The nanobody covers a patch of the plant protein At2g32090/F22D22.16 formed by one face of a helix, the end of another helix and the loops beside them. The patch mixes charged side chains with aromatic and aliphatic ones and some exposed backbone. All structures and outcomes described here are predictions from a model, and none has been checked by experiment.

Target sequence: MASLGHIARESSDITRLAQFYKEVFGFEEIESPDFGDLQVVWLNLPGAFAMHIIQRNPSTNLPEGPYSATSAVKDPSHLPMGHHICFSVPNFDSFLHSLKEKGIETFQKSLPDGKVKQVFFFDPDGNGLEVASRS

Starting nanobody sequence: QVQLQESGGGLVQAGGSLRLSCAASGSISSTGVMTWYRQAPGKQREWVATMYGSSWALYASSVEGRFTLSRDNAKNTVYLQMNSLKPEDTAVYYCNLLQGGVDYWGQGTQVTVSS

Predicted complex (target, then binder):
Amino acid sequence: MASLGHIARESSDITRLAQFYKEVFGFEEIESPDFGDLQVVWLNLPGAFAMHIIQRNPSTNLPEGPYSATSAVKDPSHLPMGHHICFSVPNFDSFLHSLKEKGIETFQKSLPDGKVKQVFFFDPDGNGLEVASRS
Amino acid sequence: QVQLQESGGGLVQAGGSLRLSCAASGSISSTGVMTWYRQAPGKQREWVATMYGSSWALYASSVEGRFTLSRDNAKNTVYLQMNSLKPEDTAVYYCNLLQGGVDYWGQGTQVTVSS
């Protein structure tokens, strides 16, 4: 049975992006290999998966995600039809409240039966995120 | 296109305070991320603080508790209040806006903390 090992993200500032995931989702920084001139930060979400954040380098042709980093879409209401990663959290309402206290722009959605709650937002580099709860 | 202008740098004695400003020429979007960096002579540029949302900021451990970010949306301006300054805070401070996948940079403002 396969399991999700890691997700990779390119960022213009690996520290800035890492701090966001540590504070919002509880990722922990872990030791990474030395890749020489390629700067990275490795994060782990305990019991789930790892995230590898890679420093954007103008001298390399890295296959970054152009509409995650350079997309003209800045409105979270477009994310249900767009690329995103969904996280589950222990308490949806508490998590949503924390996003609003932080002043992060969100788009909330519920299925008609009220059994699924969703909130969509972006990380600092414009990658799409969802947090969902099922009952 | 956005242009950034830093101001408020200067010479101050250790223990003093300065307030840096970063004014943007255009609108800062709700997803725009404002960051302060600094670079001391002979050192690499380092991350100081980022305002991730309209009211939420995180700080490097070297400045936490002493520096505070704030934002005035009506003026398209972000402020860095620097208290309890140390000679180690001496650097050129740069403002950055990440918006629409593009990093915009100011030209920097010099902060010098004398002992």
């Amino acid at each position: 049975m396969a399991s999700l090992g890691h997700i990779a993200r390119e960022s213009s500032d690996i520290t800035r992006l890492a701090q966001f995931y540590k504070e919002v989702f509880g990722f922990e920084e872990i030791e990474s290999p030395d890749f020489g001139d390629l700067q990275v930060v490795w994060l782990n979400l305990p019991g789930a998966f790892a995230m590898h954040i890679i420093q954007r380098n103008p001298s390399t042709n890295l296959p970054e995600g152009p509409y995650s980093a350079t997309s003209a879409v800045k409105d979270p209401s477009h994310l249900p039809m767009g690329h995103h990663i969904c996280f589950s959290v222990p308490n949806f309402d508490s998590f949503l409240h924390s996003l609003k206290e932080k002043g992060i722009e969100t788009f909330q959605k519920s299925l008609p039966d009220g059994k699924v709650k969703q909130v969509f937002f972006f990380d600092p580099d414009g990658n799409g995120l969802e947090v969902a709860s099922r009952s | 296109q956005v242009q950034l202008q830093e101001s408020g740098g200067g010479l101050v004695q250790a223990g003093g305070s300065l307030r840096l400003s970063c004014a943007a020429s255009g609108s800062i979007s709700s997803t725009g991320v404002m960051t302060w960096y600094r670079q001391a002579p002979g050192k690499q540029r380092e991350w100081v603080a980022t305002m991730y949302g309209s009211s939420w900021a995180l700080y490097a451990s070297s400045v936490e508790g002493r520096f505070t970010l704030s934002r005035d949306n009506a003026k398209n301006t972000v402020y860095l209040q620097m208290n309890s300054l140390k000679p180690e805070d001496t650097a050129v401070y740069y403002c950055n806006l990440l918006q629409g996948g593009v990093d915009y940079w100011g030209q920097g403002t010099q902060v010098t903390v004398s002992s």

Numbering is sequential along each chain and follows no antibody scheme. In the starting design, the binder's CDR2 lies across the target's F20, E23 and V24 and reaches the stretch from E101 to I104. Residues from CDR1, CDR2 and CDR3 gather around the target's R16, while the framework's Y37 and W47 meet the target's D13, T15 and Q19. Each mutant carries one replacement in the binder and is compared with the template, the best design up to that point.

W56→F shrinks a CDR2 aromatic that rests against the target's F20, E23, V24, K102 and I104. The mutant ranks lower and is set aside. Phenylalanine keeps F20, V24 and K102, adding a backbone hydrogen bond to K102, but loses E23 and I104. Elsewhere, the binder's Y37 and Y52 lose their hydrogen bonds to the target's R16, and Y52 and W47 find new contacts. The smaller ring seems to let the interface shift in this template.

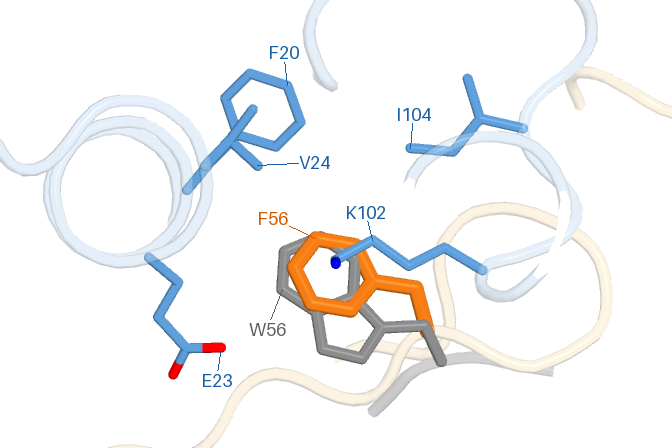
W56→F beside the target's F20, E23, V24, K102 and I104, with the old side chain in gray, the new one in orange and target residues in blue. In every panel, a dashed line is a polar contact in that particular model; the text counts only contacts that most of the models share.

N96→R alters a CDR3 residue that hydrogen-bonds to the target's R16. It is predicted to be strongly deleterious, and the model can no longer place the binder with confidence. A long, positively charged side chain probably crowds and repels the arginine that asparagine could pair with.

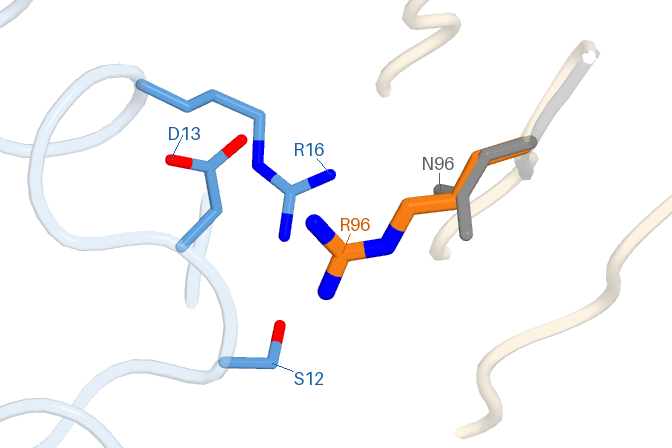
N96→R, overlaid on the template's pose, with the target's S12, D13 and R16.

The binder's Y52, in CDR2, touches the target's R16, F20 and P124 and hydrogen-bonds to the R16 backbone. Y52→L gives a far poorer predicted binder, with no reliable docking. Leucine lacks both the flat ring and the hydroxyl, so it probably cannot span these residues.

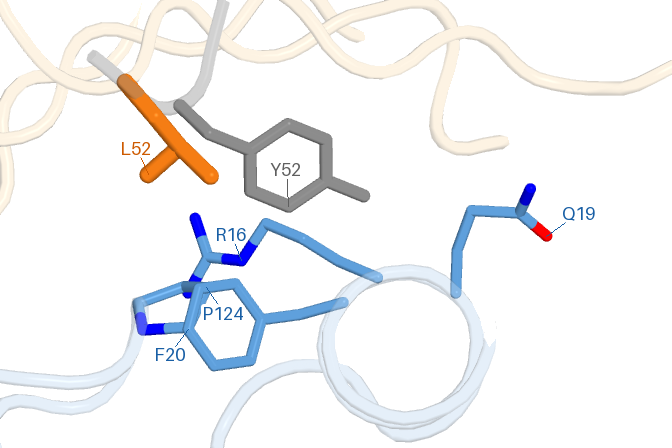
Y52→L with the target's R16, Q19, F20 and P124.

L58→I rearranges a CDR2 side chain that lies against the target's Q19 and E23. This mutant ranks far lower, and its position on the target is uncertain. Isoleucine branches next to the backbone, which may fit badly here, though there are no dependable contacts to confirm it.

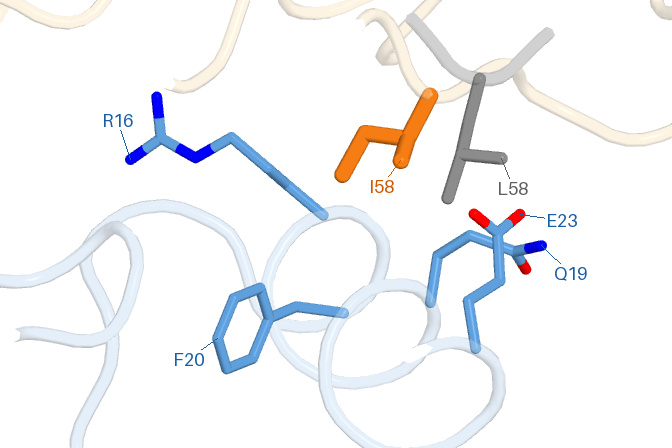
L58→I with the target's R16, Q19, F20 and E23.

L58→S puts a small polar residue in place of the same leucine, facing the target's Q19 and E23. The replacement is predicted to be beneficial, and this mutant becomes the template. Serine hydrogen-bonds to both residues. The binder's W56 also gains a hydrogen bond to E23, and its S55 a backbone one to the target's K102. A hydroxyl plausibly suits an amide and a carboxylate better than a hydrocarbon does.

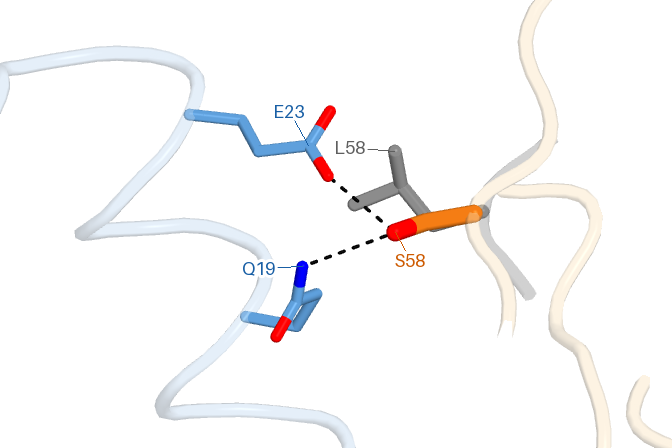
L58→S with the target's Q19 and E23.

S55→L changes a CDR2 serine that hydrogen-bonds to the backbone of the target's E101 and K102. The result is a much poorer predicted binder. Leucine lies against E101, K102 and G103 of the target and keeps the backbone-to-backbone bond with K102, but the side-chain hydrogen bonds are gone. Nonpolar bulk appears to be a poor exchange at this polar helix end.

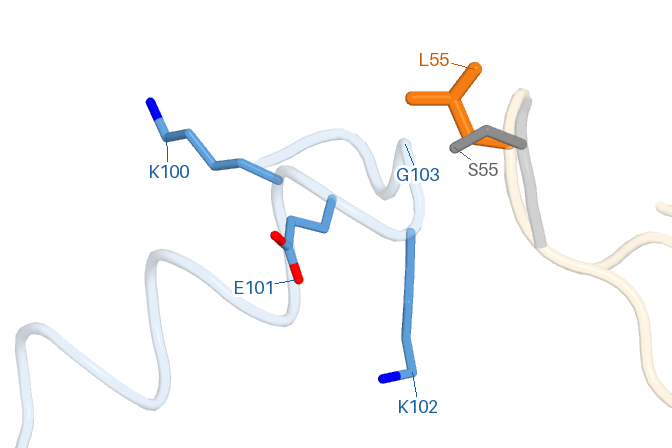
S55→L with the target's K100, E101, K102 and G103.

W56→F is now made in the template carrying S58, where the tryptophan touches the target's F20, E23, V24, K102 and I104 and hydrogen-bonds to E23. The mutant ranks higher and becomes the template. Phenylalanine gives up the hydrogen bond but this time keeps all those neighbours. The binder's S55 trades its side-chain hydrogen bonds for close contact with the target's K102. Only position 58 differs from the earlier attempt, so the value of this ring depends on its context. Perhaps serine leaves it room to settle where leucine does not.

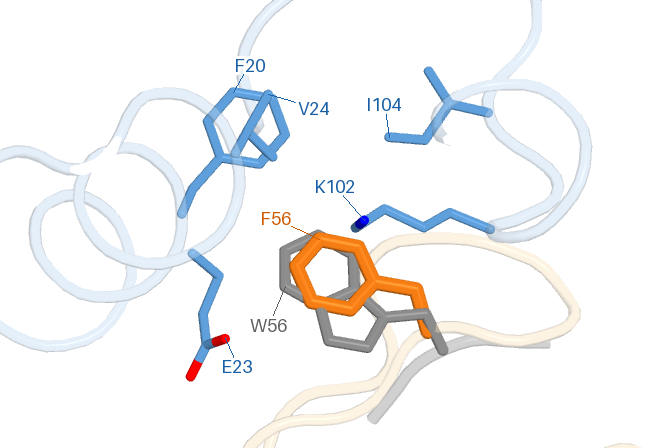
W56→F in the S58 template, with the target's F20, E23, V24, K102 and I104.

F56→Y adds a hydroxyl to the ring sitting among the target's F20, E23, V24, K102 and I104. It is predicted to be highly deleterious, leaving no trustworthy model of the complex. The hydroxyl may point into the nonpolar part of this pocket, where it would find little room and no partner.

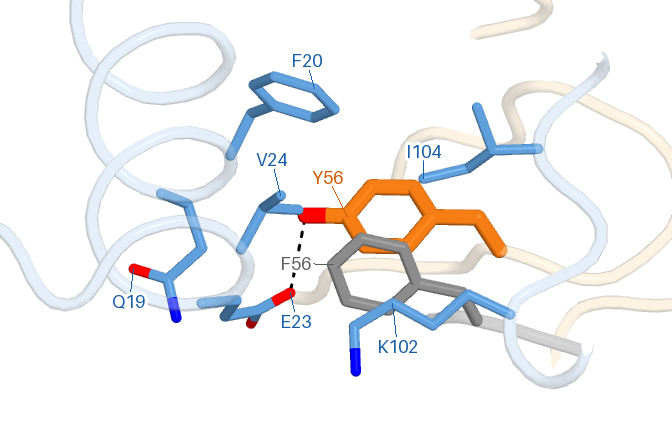
F56→Y with the target's Q19, F20, E23, V24, K102 and I104.

The binder's T35, in CDR1, hydrogen-bonds to the target's R16 in the starting design but only grazes it in the current template. With T35→V the design ranks far lower and has no well-defined binding position. Valine is nearly the same shape as threonine, which suggests that the hydroxyl matters, either near the arginine or within the nanobody itself.

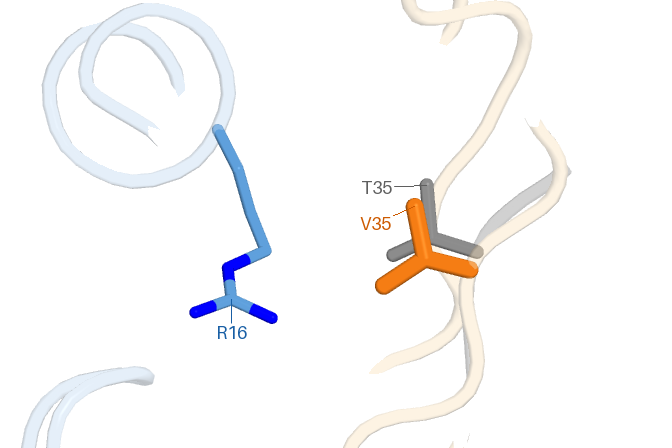
T35→V with the target's R16.

L98→I moves the branch point of a CDR3 residue that contacts the target's R16 and D125. The mutant is a far poorer predicted binder, and the model does not settle on an arrangement for it. Since the two side chains are equally large and similarly nonpolar, shape or backbone preference is the likely cause.

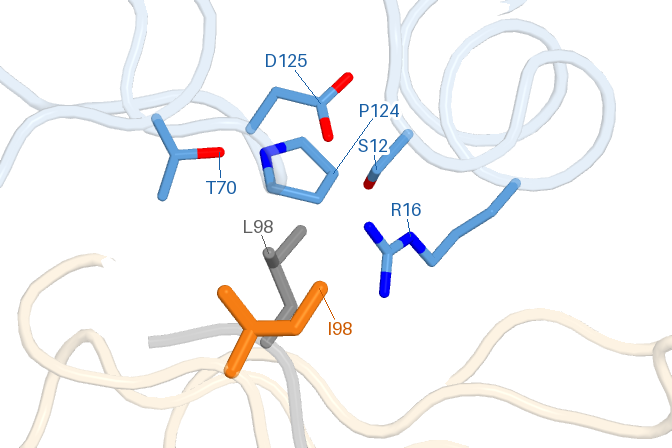
L98→I with the target's S12, R16, T70, P124 and D125.

G101→S gives a side chain to the binder's CDR3 glycine, which lightly brushes the target's A69. This ranks much lower, with docking too uncertain to interpret. So faint a contact does not explain the loss, but the loop may need a backbone conformation that glycine adopts most easily.

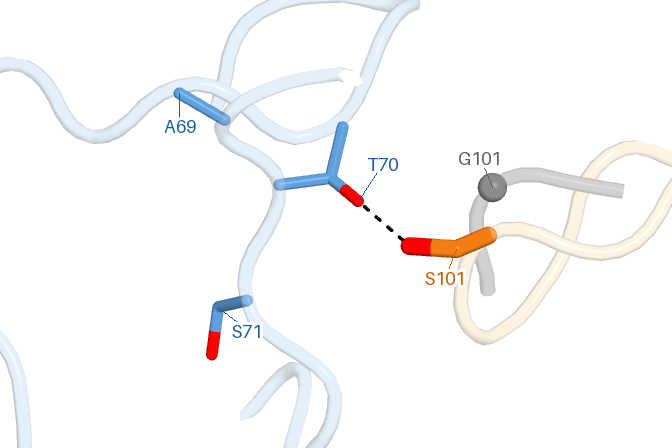
G101→S with the target's A69, T70 and S71.

The binder's S54, in CDR2, makes backbone-to-backbone hydrogen bonds with the target's K102 and G103. S54→H is predicted to be deleterious. Histidine keeps those bonds and leans on G103, while the binder's S55 loses its side-chain contact with K102 and regains a hydrogen bond to the backbone of the target's E101. These small shifts offer no clear explanation, though the turn may prefer a compact residue.

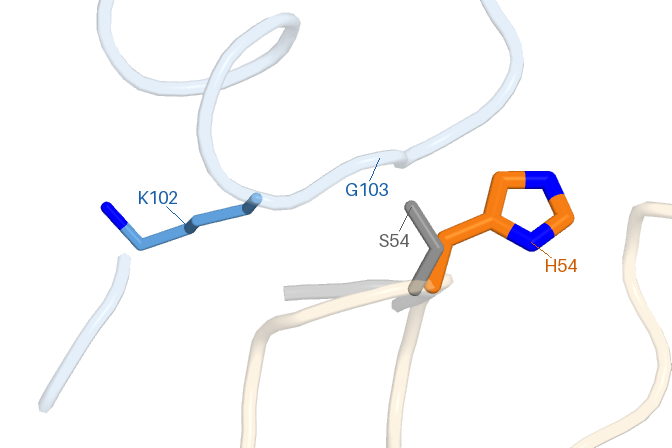
S54→H with the target's K102 and G103.

D103→T removes the charge from the binder's CDR3 aspartate, which forms a salt bridge with the target's R16 and a hydrogen bond with its S12. The mutant ranks far lower. Threonine makes no stable contact with the target, and the binder's Y37 and L98 also lose hold of R16. New hydrogen bonds from the binder's T35 and S55 do not compensate. The salt bridge probably both attracts the arginine and positions it for its other partners.

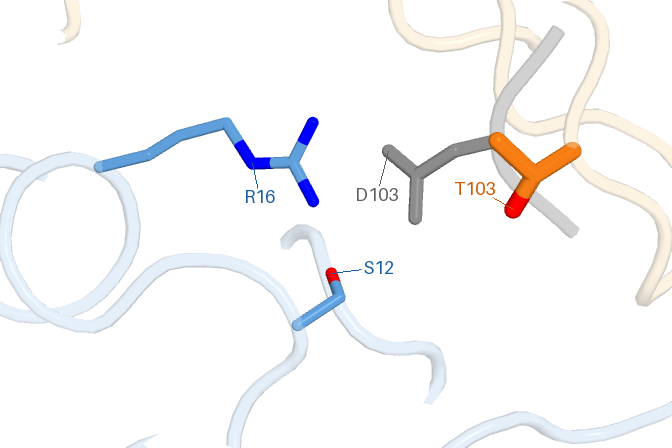
D103→T with the target's S12 and R16.

L98→Q offers a polar amide where leucine meets the target's R16 and D125. It yields a much poorer predicted binder that cannot be placed reliably. Together with the isoleucine result, this suggests that the position needs leucine's particular nonpolar shape, even though its neighbours are charged.

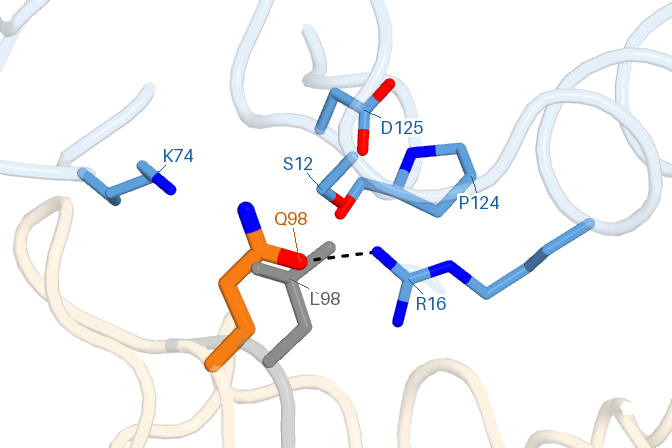
L98→Q with the target's S12, R16, K74, P124 and D125.

Y52→F keeps the ring that touches the target's R16, F20 and P124 but removes the hydroxyl bonded to the R16 backbone. The mutant ranks lower. Phenylalanine retains the ring contacts and adds the target's Q19, but the hydrogen bond is lost. Leucine, tried in an earlier template, cost much more, so the ring seems to do most of the work and the hydroxyl to add to it.

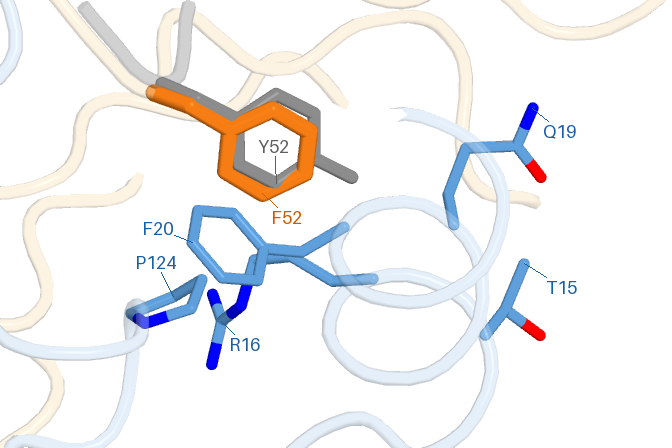
Y52→F with the target's T15, R16, Q19, F20 and P124.

S54→D brings a negative charge to the residue whose backbone pairs with the target's K102 and G103. The replacement is predicted to be strongly deleterious. Aspartate stays only loosely in touch with them, and the backbone hydrogen bonds disappear. Despite the nearby lysine, the carboxylate may be repelled by backbone carbonyls at the helix end, or may reshape the turn.

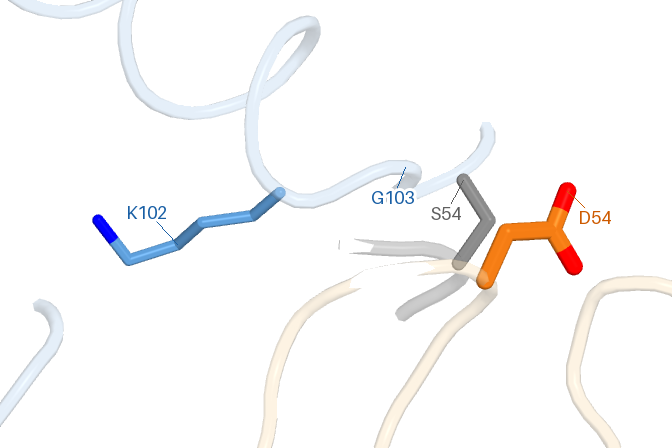
S54→D with the target's K102 and G103.

T35→I places a larger nonpolar side chain where threonine just reaches the target's R16. This design ranks far lower, and its docking is unresolved. Isoleucine, like valine, lacks the hydroxyl, which supports the inference that the position needs a polar group.

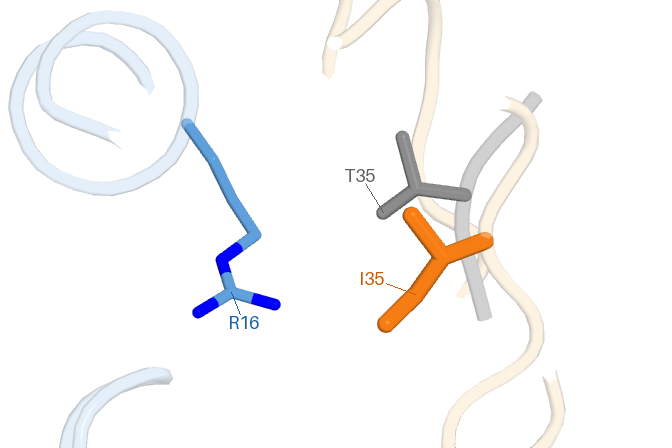
T35→I with the target's R16.

G53→N adds an amide side chain to a CDR2 glycine that makes only glancing contact with the target's K102 and G103. The mutant is a better predicted binder and becomes the template. Asparagine hydrogen-bonds to the backbone of both residues and rests against G103. The binder's Y52 gains a hydrogen bond to the backbone of the target's F20, its S58 draws closer to the target's E23, and its V33 moves from the target's P124 to R16. Hydrogen bonds from the binder's S30 to the target's E105 and from Y37 to R16 are lost. The likely benefit is a side chain that satisfies exposed backbone which glycine leaves unpaired.

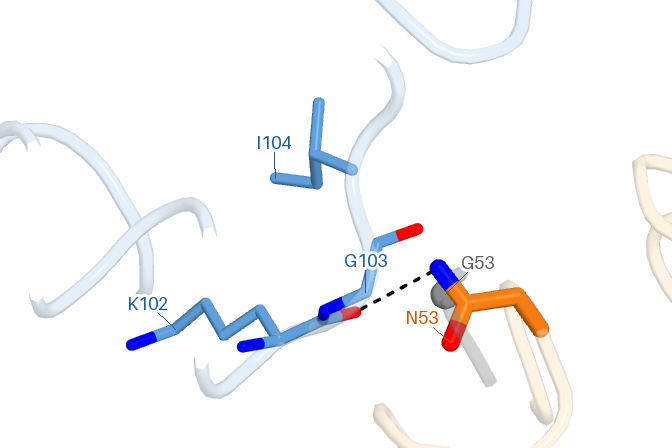
G53→N with the target's K102, G103 and I104.

The best design overall carries G53→N/W56→F/L58→S, all in CDR2. It ranks far higher than the starting nanobody, and its interface is modelled with confidence.

Final nanobody sequence: QVQLQESGGGLVQAGGSLRLSCAASGSISSTGVMTWYRQAPGKQREWVATMYNSSFASYASSVEGRFTLSRDNAKNTVYLQMNSLKPEDTAVYYCNLLQGGVDYWGQGTQVTVSS

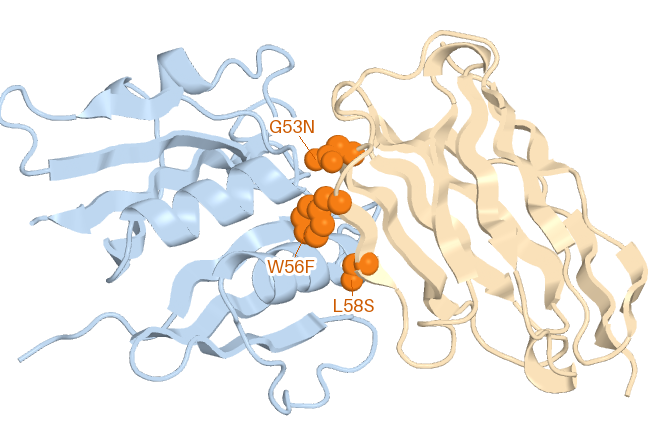
The whole final complex, with the target in pale blue, the binder in pale orange and the side chains that differ from the start as orange spheres.

The predictions favor a binder that surrounds the target's R16 with an aspartate at binder position 103, a neutral amide at 96 and leucine at 98, with threonine kept nearby at 35. They disfavor a positive charge at 96, loss of the negative charge at 103, and nonpolar residues at 35. The framework's Y37 and W47 cover the target's D13, T15 and Q19, but neither was varied.

Around the target's F20, the predictions favor aromatic rings: tyrosine at binder position 52, where the hydroxyl reaches the helix backbone, and phenylalanine at 56, where a hydroxyl is poorly tolerated. Phenylalanine outranks tryptophan only alongside serine at 58, which also supplies hydrogen bonds to the target's Q19 and E23. The exposed backbone at the target's K102 and G103 is best met by small, neutral, polar residues, namely asparagine at binder position 53 and serine at 54 and 55, with added bulk at 54 or 55 and negative charge at 54 best avoided. The predictions also favor keeping the binder's G101 and avoiding isoleucine at 58 and 98, where even a conservative-looking replacement carries a large predicted cost.